The target is RNA polymerase subunit sigma-24 from a Poribacteria bacterium, or possibly one domain of it. The site is a mostly helical surface that mixes hydrophobic and charged side chains.

Target sequence: MGHCGCDIGVPTDRHLVLRAREGDDAAFRLLTGRYRPLVASVIQRRLSDHRDVEDEVQETLLRAHRRLHTLHEPRRFGSWIARIAANRAHSRARRLVSERAMSLAAADGPARTREERPIGCRVGFHWLLRREALKAAVDGLSADYRTPVLLWAVEGCSYVEVAERLGVSEKVAARRIRQGCDQLRSVVEMAM

Starting design, a three-helix minibinder of 63 residues: MKFTEEEKERVVEMGVEALRRFAKRYGLEEGLEETISLLKITILVLQFHGRYEPAVAKMRSRQ

Predicted structure:
Amino acid sequence: MGHCGCDIGVPTDRHLVLRAREGDDAAFRLLTGRYRPLVASVIQRRLSDHRDVEDEVQETLLRAHRRLHTLHEPRRFGSWIARIAANRAHSRARRLVSERAMSLAAADGPARTREERPIGCRVGFHWLLRREALKAAVDGLSADYRTPVLLWAVEGCSYVEVAERLGVSEKVAARRIRQGCDQLRSVVEMAM
Amino acid sequence: MKFTEEEKERVVEMGVEALRRFAKRYGLEEGLEETISLLKITILVLQFHGRYEPAVAKMRSRQ
Repeated sequence: MGHCGCDIGVPTDRHLVLRAREGDDAAFRLLTGRYRPLVASVIQRRLSDHRDVEDEVQETLLRAHRRLHTLHEPRRFGSWIARIAANRAHSRARRLVSERAMSLAAADGPARTREERPIGCRVGFHWLLRREALKAAVDGLSADYRTPVLLWAVEGCSYVEVAERLGVSEKVAARRIRQGCDQLRSVVEMAM
Repeated sequence: MKFTEEEKERVVEMGVEALRRFAKRYGLEEGLEETISLLKITILVLQFHGRYEPAVAKMRSRQ
């Protein structure tokens, strides 16, 4: 014995997806309304600014609409749109981190000019991709150069403090720092 | 007519704090301190060659 047990006030995801594929915008609106809280929660795990979250929610819904034909099983709509949201939020978050790294790289003072181009946009991605080469170059310095460079660059020691820590003259400390920076120059420039 | 060491350190510290905040959003906290150290080295090597090496390198390269 079969009969329709459907509640006419609660259409299934399958029903709404099939109607939306045929261009029924009202069906798509109902479907996205059902899943908007899920999409927002997925995006909020990566983005803290409410305006960024709202922007990415809208972009997720637009992308879902354009790619609806790729969803083979309509009942998987929830997990499918959540994946789109996660991928968009991850990409947006990576761009924001790259912009912050580029801002840090650009804050080296007035020695830089506009003619040398904004380093940030290109430095952020190239630097992250070449990080392992930079690490290897630093690890490959002999201790006579590596230790003074790390004290000076990472710990913020002055030349006087480096000299005191190493038991050498200030002239020797400055020379070792200079020579260490010279050895790192090509790798640093490649990471730009 | 020169930057103090305190001013240079403040700019780097502000940038590092910003980077830590945004790296958390990627889940990149693993290895973050090593990344910061390498970034500091990158910045200071570039500053060193932009502010110190041109004059000294010209004098020494003519030896």

All structures and outcomes here are computer predictions of binding, and none has been measured. Each mutant is made from and compared with the template, the best design so far.

Q: What happens when binder lysine 58, in helix 3, changes to leucine?

A: Predicted affinity increases greatly, and this mutant becomes the template. The model cannot place the starting design reliably, but Leu58 rests against target Trp127 and Met192 and forms a backbone hydrogen bond with Gly124. These nonpolar neighbours probably suit leucine better than charged lysine.

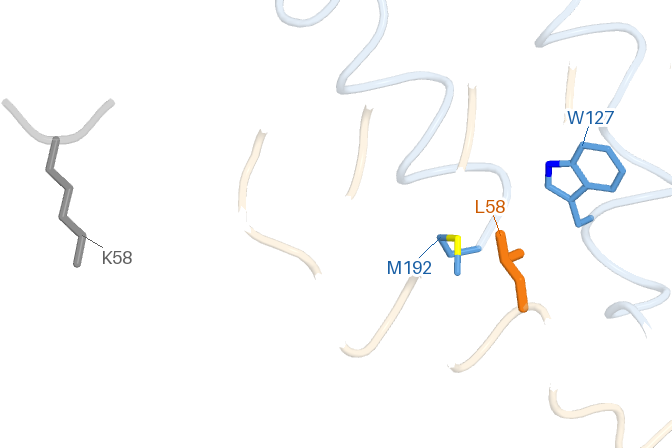
Lysine 58 to leucine, with the old side chain gray, the new one orange, and target Trp127 and Met192 blue. Here and below, any dashes link polar atoms that lie close in one sampled model; the text goes by what most predictions agree on, which may be fewer bonds.

Q: How does changing alanine 18 to isoleucine, in helix 1, affect the binder?

A: It comes out far behind in the prediction, so alanine stays. Ala18 lies against target Arg122, whereas Ile18 has no lasting partner and the binder shifts. The larger, branched side chain may not fit the earlier arrangement.

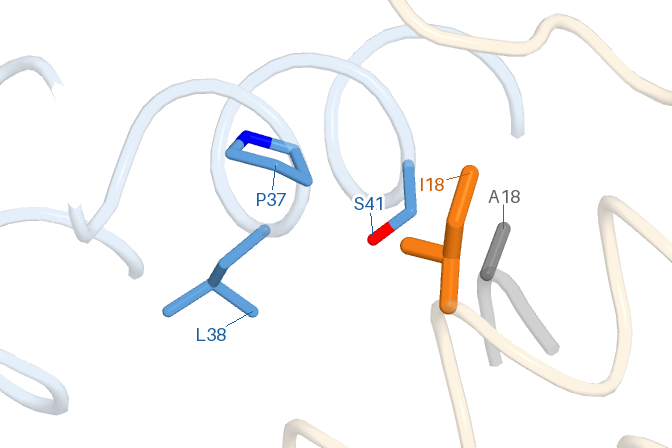
Alanine 18 to isoleucine, with target Pro37, Leu38 and Ser41.

Q: What about glutamate 53 to serine, in binder helix 3?

A: The mutant is much less likely to bind, by the model, and is set aside. Glu53 only grazes target Asp108, and Ser53 holds no contact. The binder shifts and its Phe22 leaves target Leu128, but so faint an original contact hardly explains the loss.

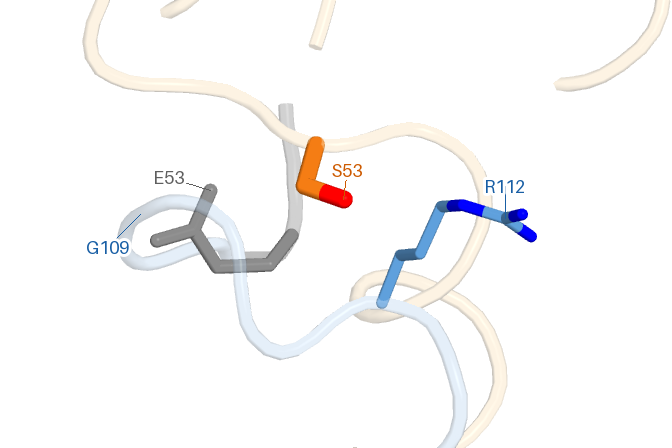
Glutamate 53 to serine, with target Gly109 and Arg112.

Q: What follows from glutamate 7 to tyrosine in binder helix 1, together with threonine 42 to isoleucine in helix 2?

A: Predicted affinity decreases sharply, and the template stands. Glu7 touches target Val97 and Arg100, and Thr42 hydrogen-bonds to target Trp127, while the mutant cannot be placed with confidence. Losing the threonine hydroxyl may matter, but either substitution could be responsible.

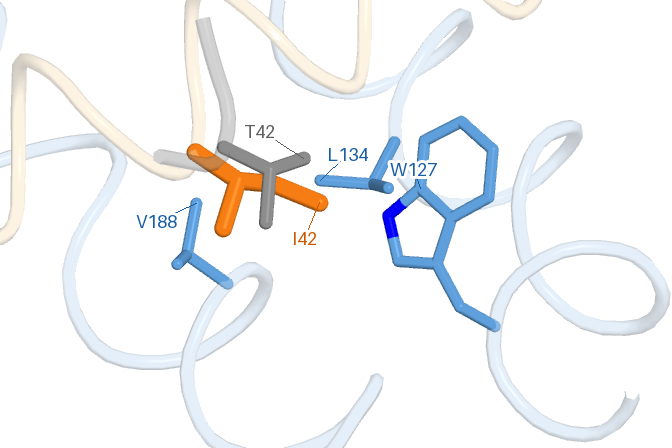
Threonine 42 to isoleucine, with target Trp127, Leu134 and Val188.

Q: How does the binder fare with methionine 1 to tyrosine at its N-terminus and methionine 14 to isoleucine in helix 1?

A: It falls far behind in the prediction, and both methionines remain. Met1 lies against target Arg100 and Leu104, and Met14 against Ser98. The mutant docks differently, with Tyr1 brushing target Tyr159 and Ile14 meeting Pro118. The two effects cannot be separated.

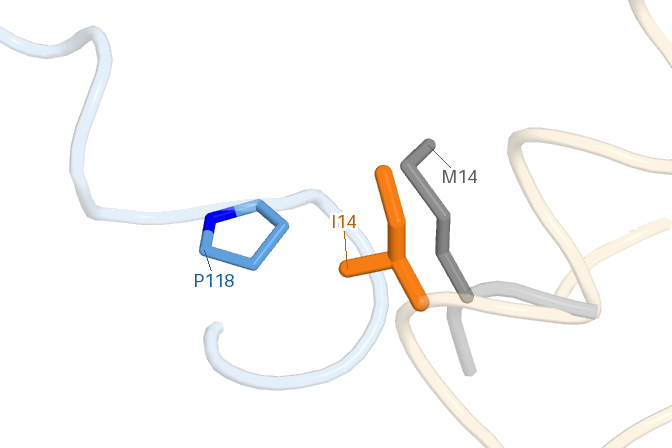
Methionine 14 to isoleucine, with target Pro118.

Q: And binder methionine 14 to glutamate, alone?

A: Predicted affinity decreases, so Met14 stays. Its contact with target Ser98 disappears, and Glu14 finds no replacement. The shifted binder gains a salt bridge from its Glu34 to target Arg131, which apparently does not make up for the lost packing.

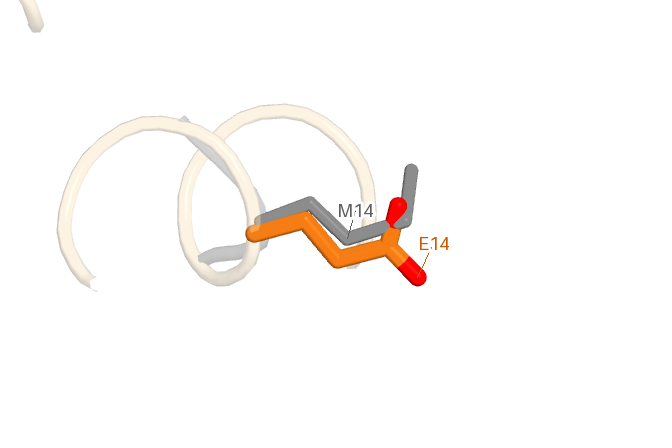
Methionine 14 to glutamate, with no target residue near enough to draw.

Q: What comes of threonine 42 to glutamine in binder helix 2, plus arginine 62 to phenylalanine in helix 3?

A: By the model, this mutant is far more likely to bind, and it becomes the template. Gln42 keeps the hydrogen bond to target Trp127 and also reaches Val188, touching it and hydrogen-bonding to its backbone. Arg62 has no stable partner, whereas Phe62 lies on target Gly124 and Trp127. The binder shifts, bringing its Phe22 to target Gly124 and its Tyr26 to Arg100 and Leu104. Longer reach and aromatic packing may both help, but neither is tested alone.

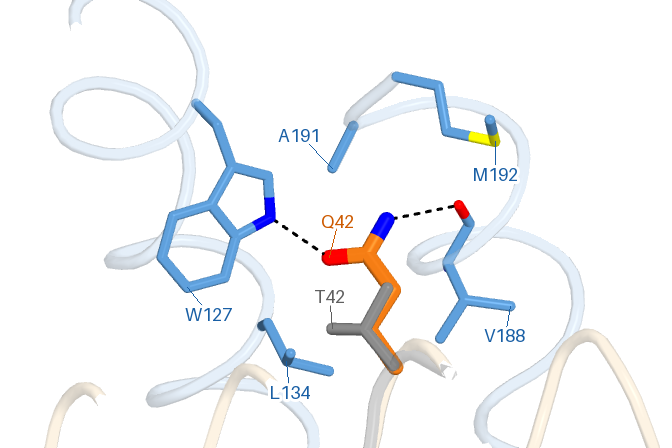
Threonine 42 to glutamine, with target Trp127, Leu134, Val188 and Met192.

Q: What does isoleucine 41 to glutamine do in binder helix 2?

A: It brings a large decrease in predicted affinity and is dropped. Ile41 nestles against target Val138 and Val154, while with Gln41 the model finds no reliable arrangement. A polar amide is probably costly to bury among these valines.

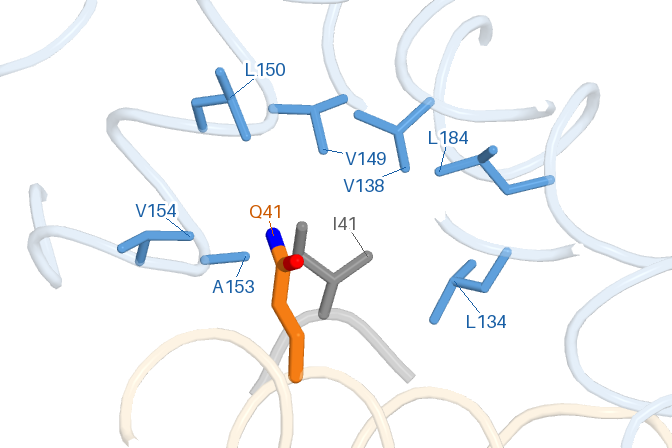
Isoleucine 41 to glutamine, with target residues including Val138, Leu150 and Val154.

Q: What if leucine 28 to phenylalanine, in a binder loop, accompanies glutamine 42 to methionine?

A: The prediction is about level, and the template is unchanged. Phe28 keeps target Phe125 but trades Val97, Arg100 and Leu104 for Leu128. Met42 gives up glutamine's hydrogen bonds and presses against target Trp127, Val188, Ala191 and Met192. New nonpolar contact may offset the losses as the binder shifts.

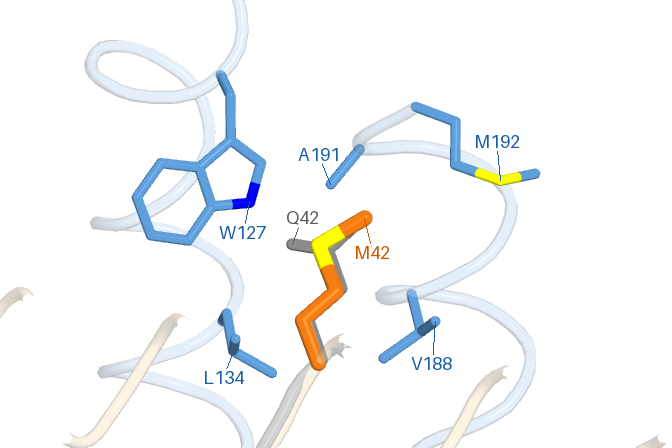
Glutamine 42 to methionine, with target Trp127, Val188, Ala191 and Met192.

Q: How does binder isoleucine 41 to leucine compare?

A: Predicted affinity hardly moves, so Ile41 remains. Leu41 meets target Ala153 and Leu184 in place of Val138 and Val154. Taken with the glutamine result, this suggests that hydrophobic character matters more here than exact shape.

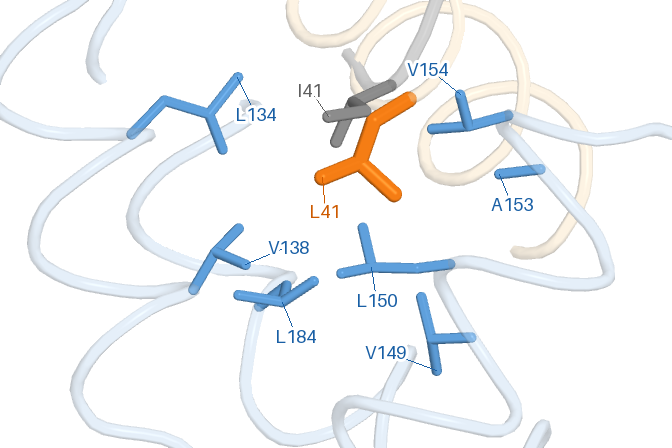
Isoleucine 41 to leucine, with target residues including Val138, Ala153, Val154 and Leu184.

Q: What is the effect of binder phenylalanine 62 to leucine?

A: The mutant is about as likely to bind, by the model, and Phe62 is retained. The ring covers target Gly124 and Trp127, whereas leucine merely skims Gly124. The binder shifts and its Phe3 gains target Ala101. The ring therefore seems dispensable in this template.

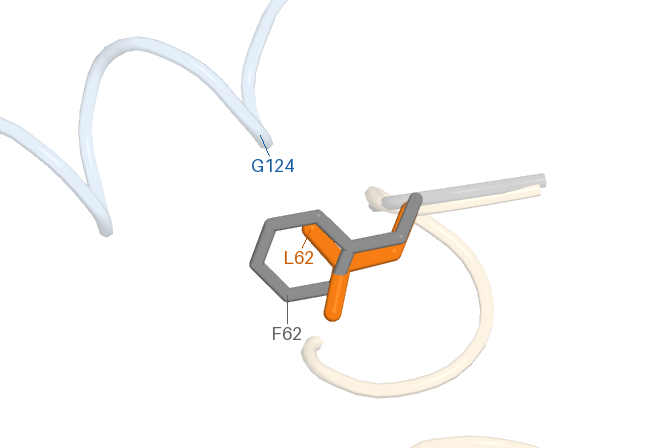
Phenylalanine 62 to leucine, with target Gly124.

Q: What happens with leucine 44 to arginine, in binder helix 2?

A: This mutant comes out ahead in the prediction and becomes the template. Both side chains lie against target Trp152 and Ala153. Elsewhere, binder Ile41 gains target Leu150, while binder Leu28 and Glu34 lose contacts. Arginine's long stem may preserve packing while its charge faces water, though the contacts do not clearly explain the gain.

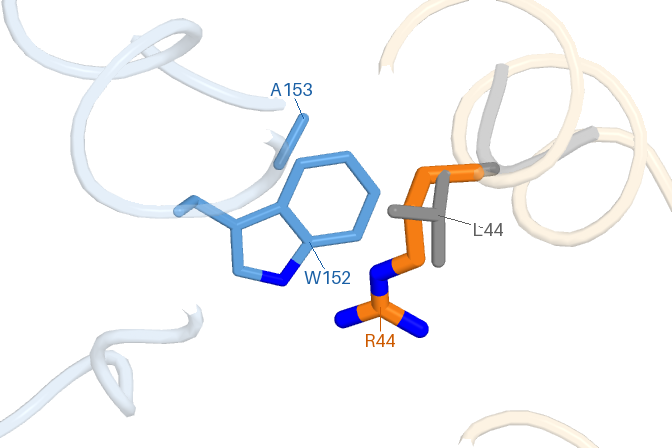
Leucine 44 to arginine, with target Trp152 and Ala153.

Q: What about glutamate 30 to aspartate in a binder loop, with histidine 49 to phenylalanine in helix 2?

A: Predicted affinity is essentially unchanged, and neither is kept. Unlike the unengaged Glu30, Asp30 touches target Arg46 and Leu47 and hydrogen-bonds to Ser48, but sits near the like charge of Asp52. Phe49 retains histidine's packing against target Cys181, Asp182 and Arg185, without the hydrogen bond to the Cys181 backbone.

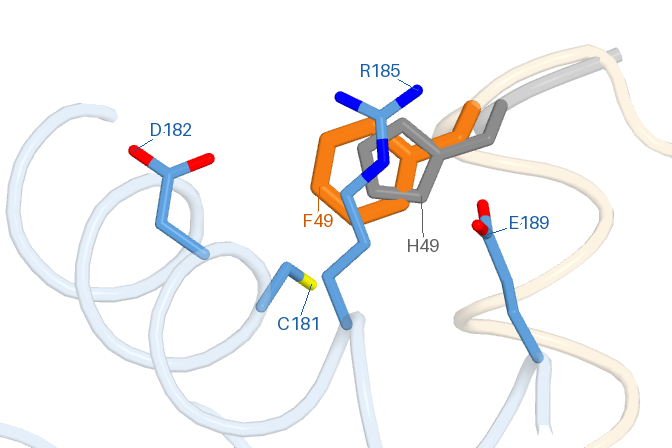
Histidine 49 to phenylalanine, with target Cys181, Asp182, Arg185 and Glu189.

Q: How does the binder respond to histidine 49 to isoleucine combined with leucine 58 to tryptophan?

A: It is less likely to bind, by the model, so the template holds. Ile49 keeps target Arg185 but leaves Cys181 and Asp182 for Glu189. Trp58 adds target Ala191 and Met192 to leucine's contact with Trp127. The cause could be the missing ring at 49, the extra bulk at 58, or both.

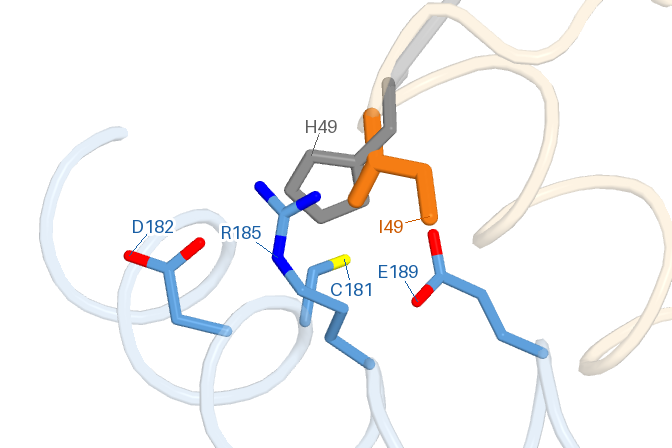
Histidine 49 to isoleucine, with target Cys181, Asp182, Arg185 and Glu189.

Q: What does binder histidine 49 to phenylalanine do by itself?

A: It roughly ties in the prediction, and His49 stays. Either ring rests on target Cys181, Asp182 and Arg185, which suggests that histidine's hydrogen bond is not essential when that packing survives.

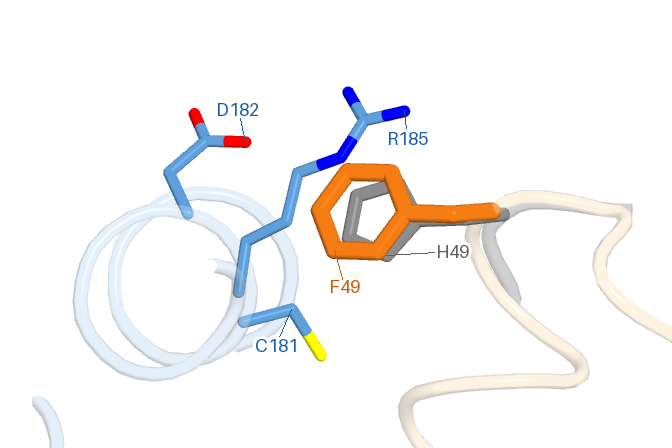
Histidine 49 to phenylalanine, with target Cys181, Asp182 and Arg185.

Q: What results from glutamate 30 to aspartate with arginine 51 to tyrosine, both in binder loops?

A: Predicted affinity decreases, and the pair is set aside. Asp30 again hydrogen-bonds to target Ser48. Arg51's salt bridge with target Glu189 gives way to Tyr51's hydrogen bonds with Arg185 and Glu189 and contact with Met192. Since Asp30 is tolerated in the earlier pair, the lost salt bridge is a plausible cause, although Tyr51 is never tested alone.

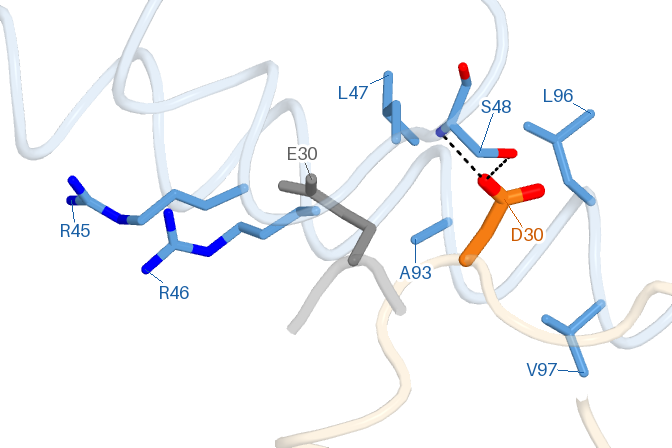
Glutamate 30 to aspartate, with target residues including Arg46, Leu47, Ser48 and Ala93.

The best design in the prediction, far ahead of the start, carries lysine 58 to leucine, threonine 42 to glutamine, arginine 62 to phenylalanine and leucine 44 to arginine.

Its sequence: MKFTEEEKERVVEMGVEALRRFAKRYGLEEGLEETISLLKIQIRVLQFHGRYEPAVALMRSFQ

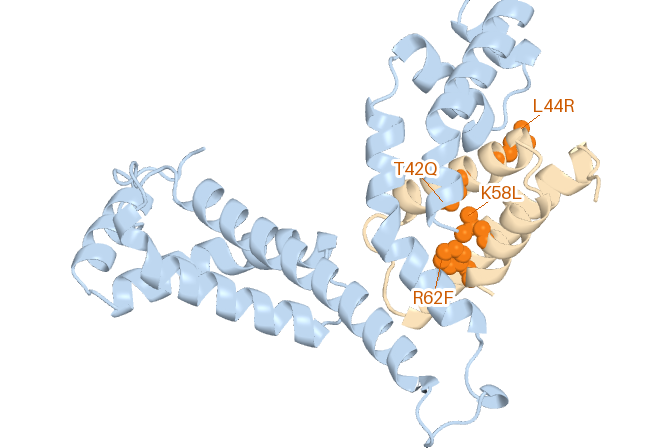
The whole complex, with the target pale blue, the binder pale orange, and side chains that differ from the start as orange spheres.

The predictions favor a binder whose helix 2 carries most of the interface. Position 41 suits isoleucine or leucine, facing the target patch around Val138, Val154 and Leu184. Position 42 suits glutamine, or perhaps methionine, spanning target Trp127 and Val188. Arginine is preferred to leucine at 44, beside target Trp152, and either histidine or phenylalanine serves at 49, against target Cys181 and Arg185.

Beyond that helix, the model favors leucine at 58 against target Trp127, accepts phenylalanine or leucine at 62, and appears to prefer arginine at 51 opposite target Glu189. It argues against glutamine at binder position 41, lysine at 58, isoleucine at 18, glutamate at 14 and serine at 53. Extra contacts alone are no assurance of higher predicted affinity.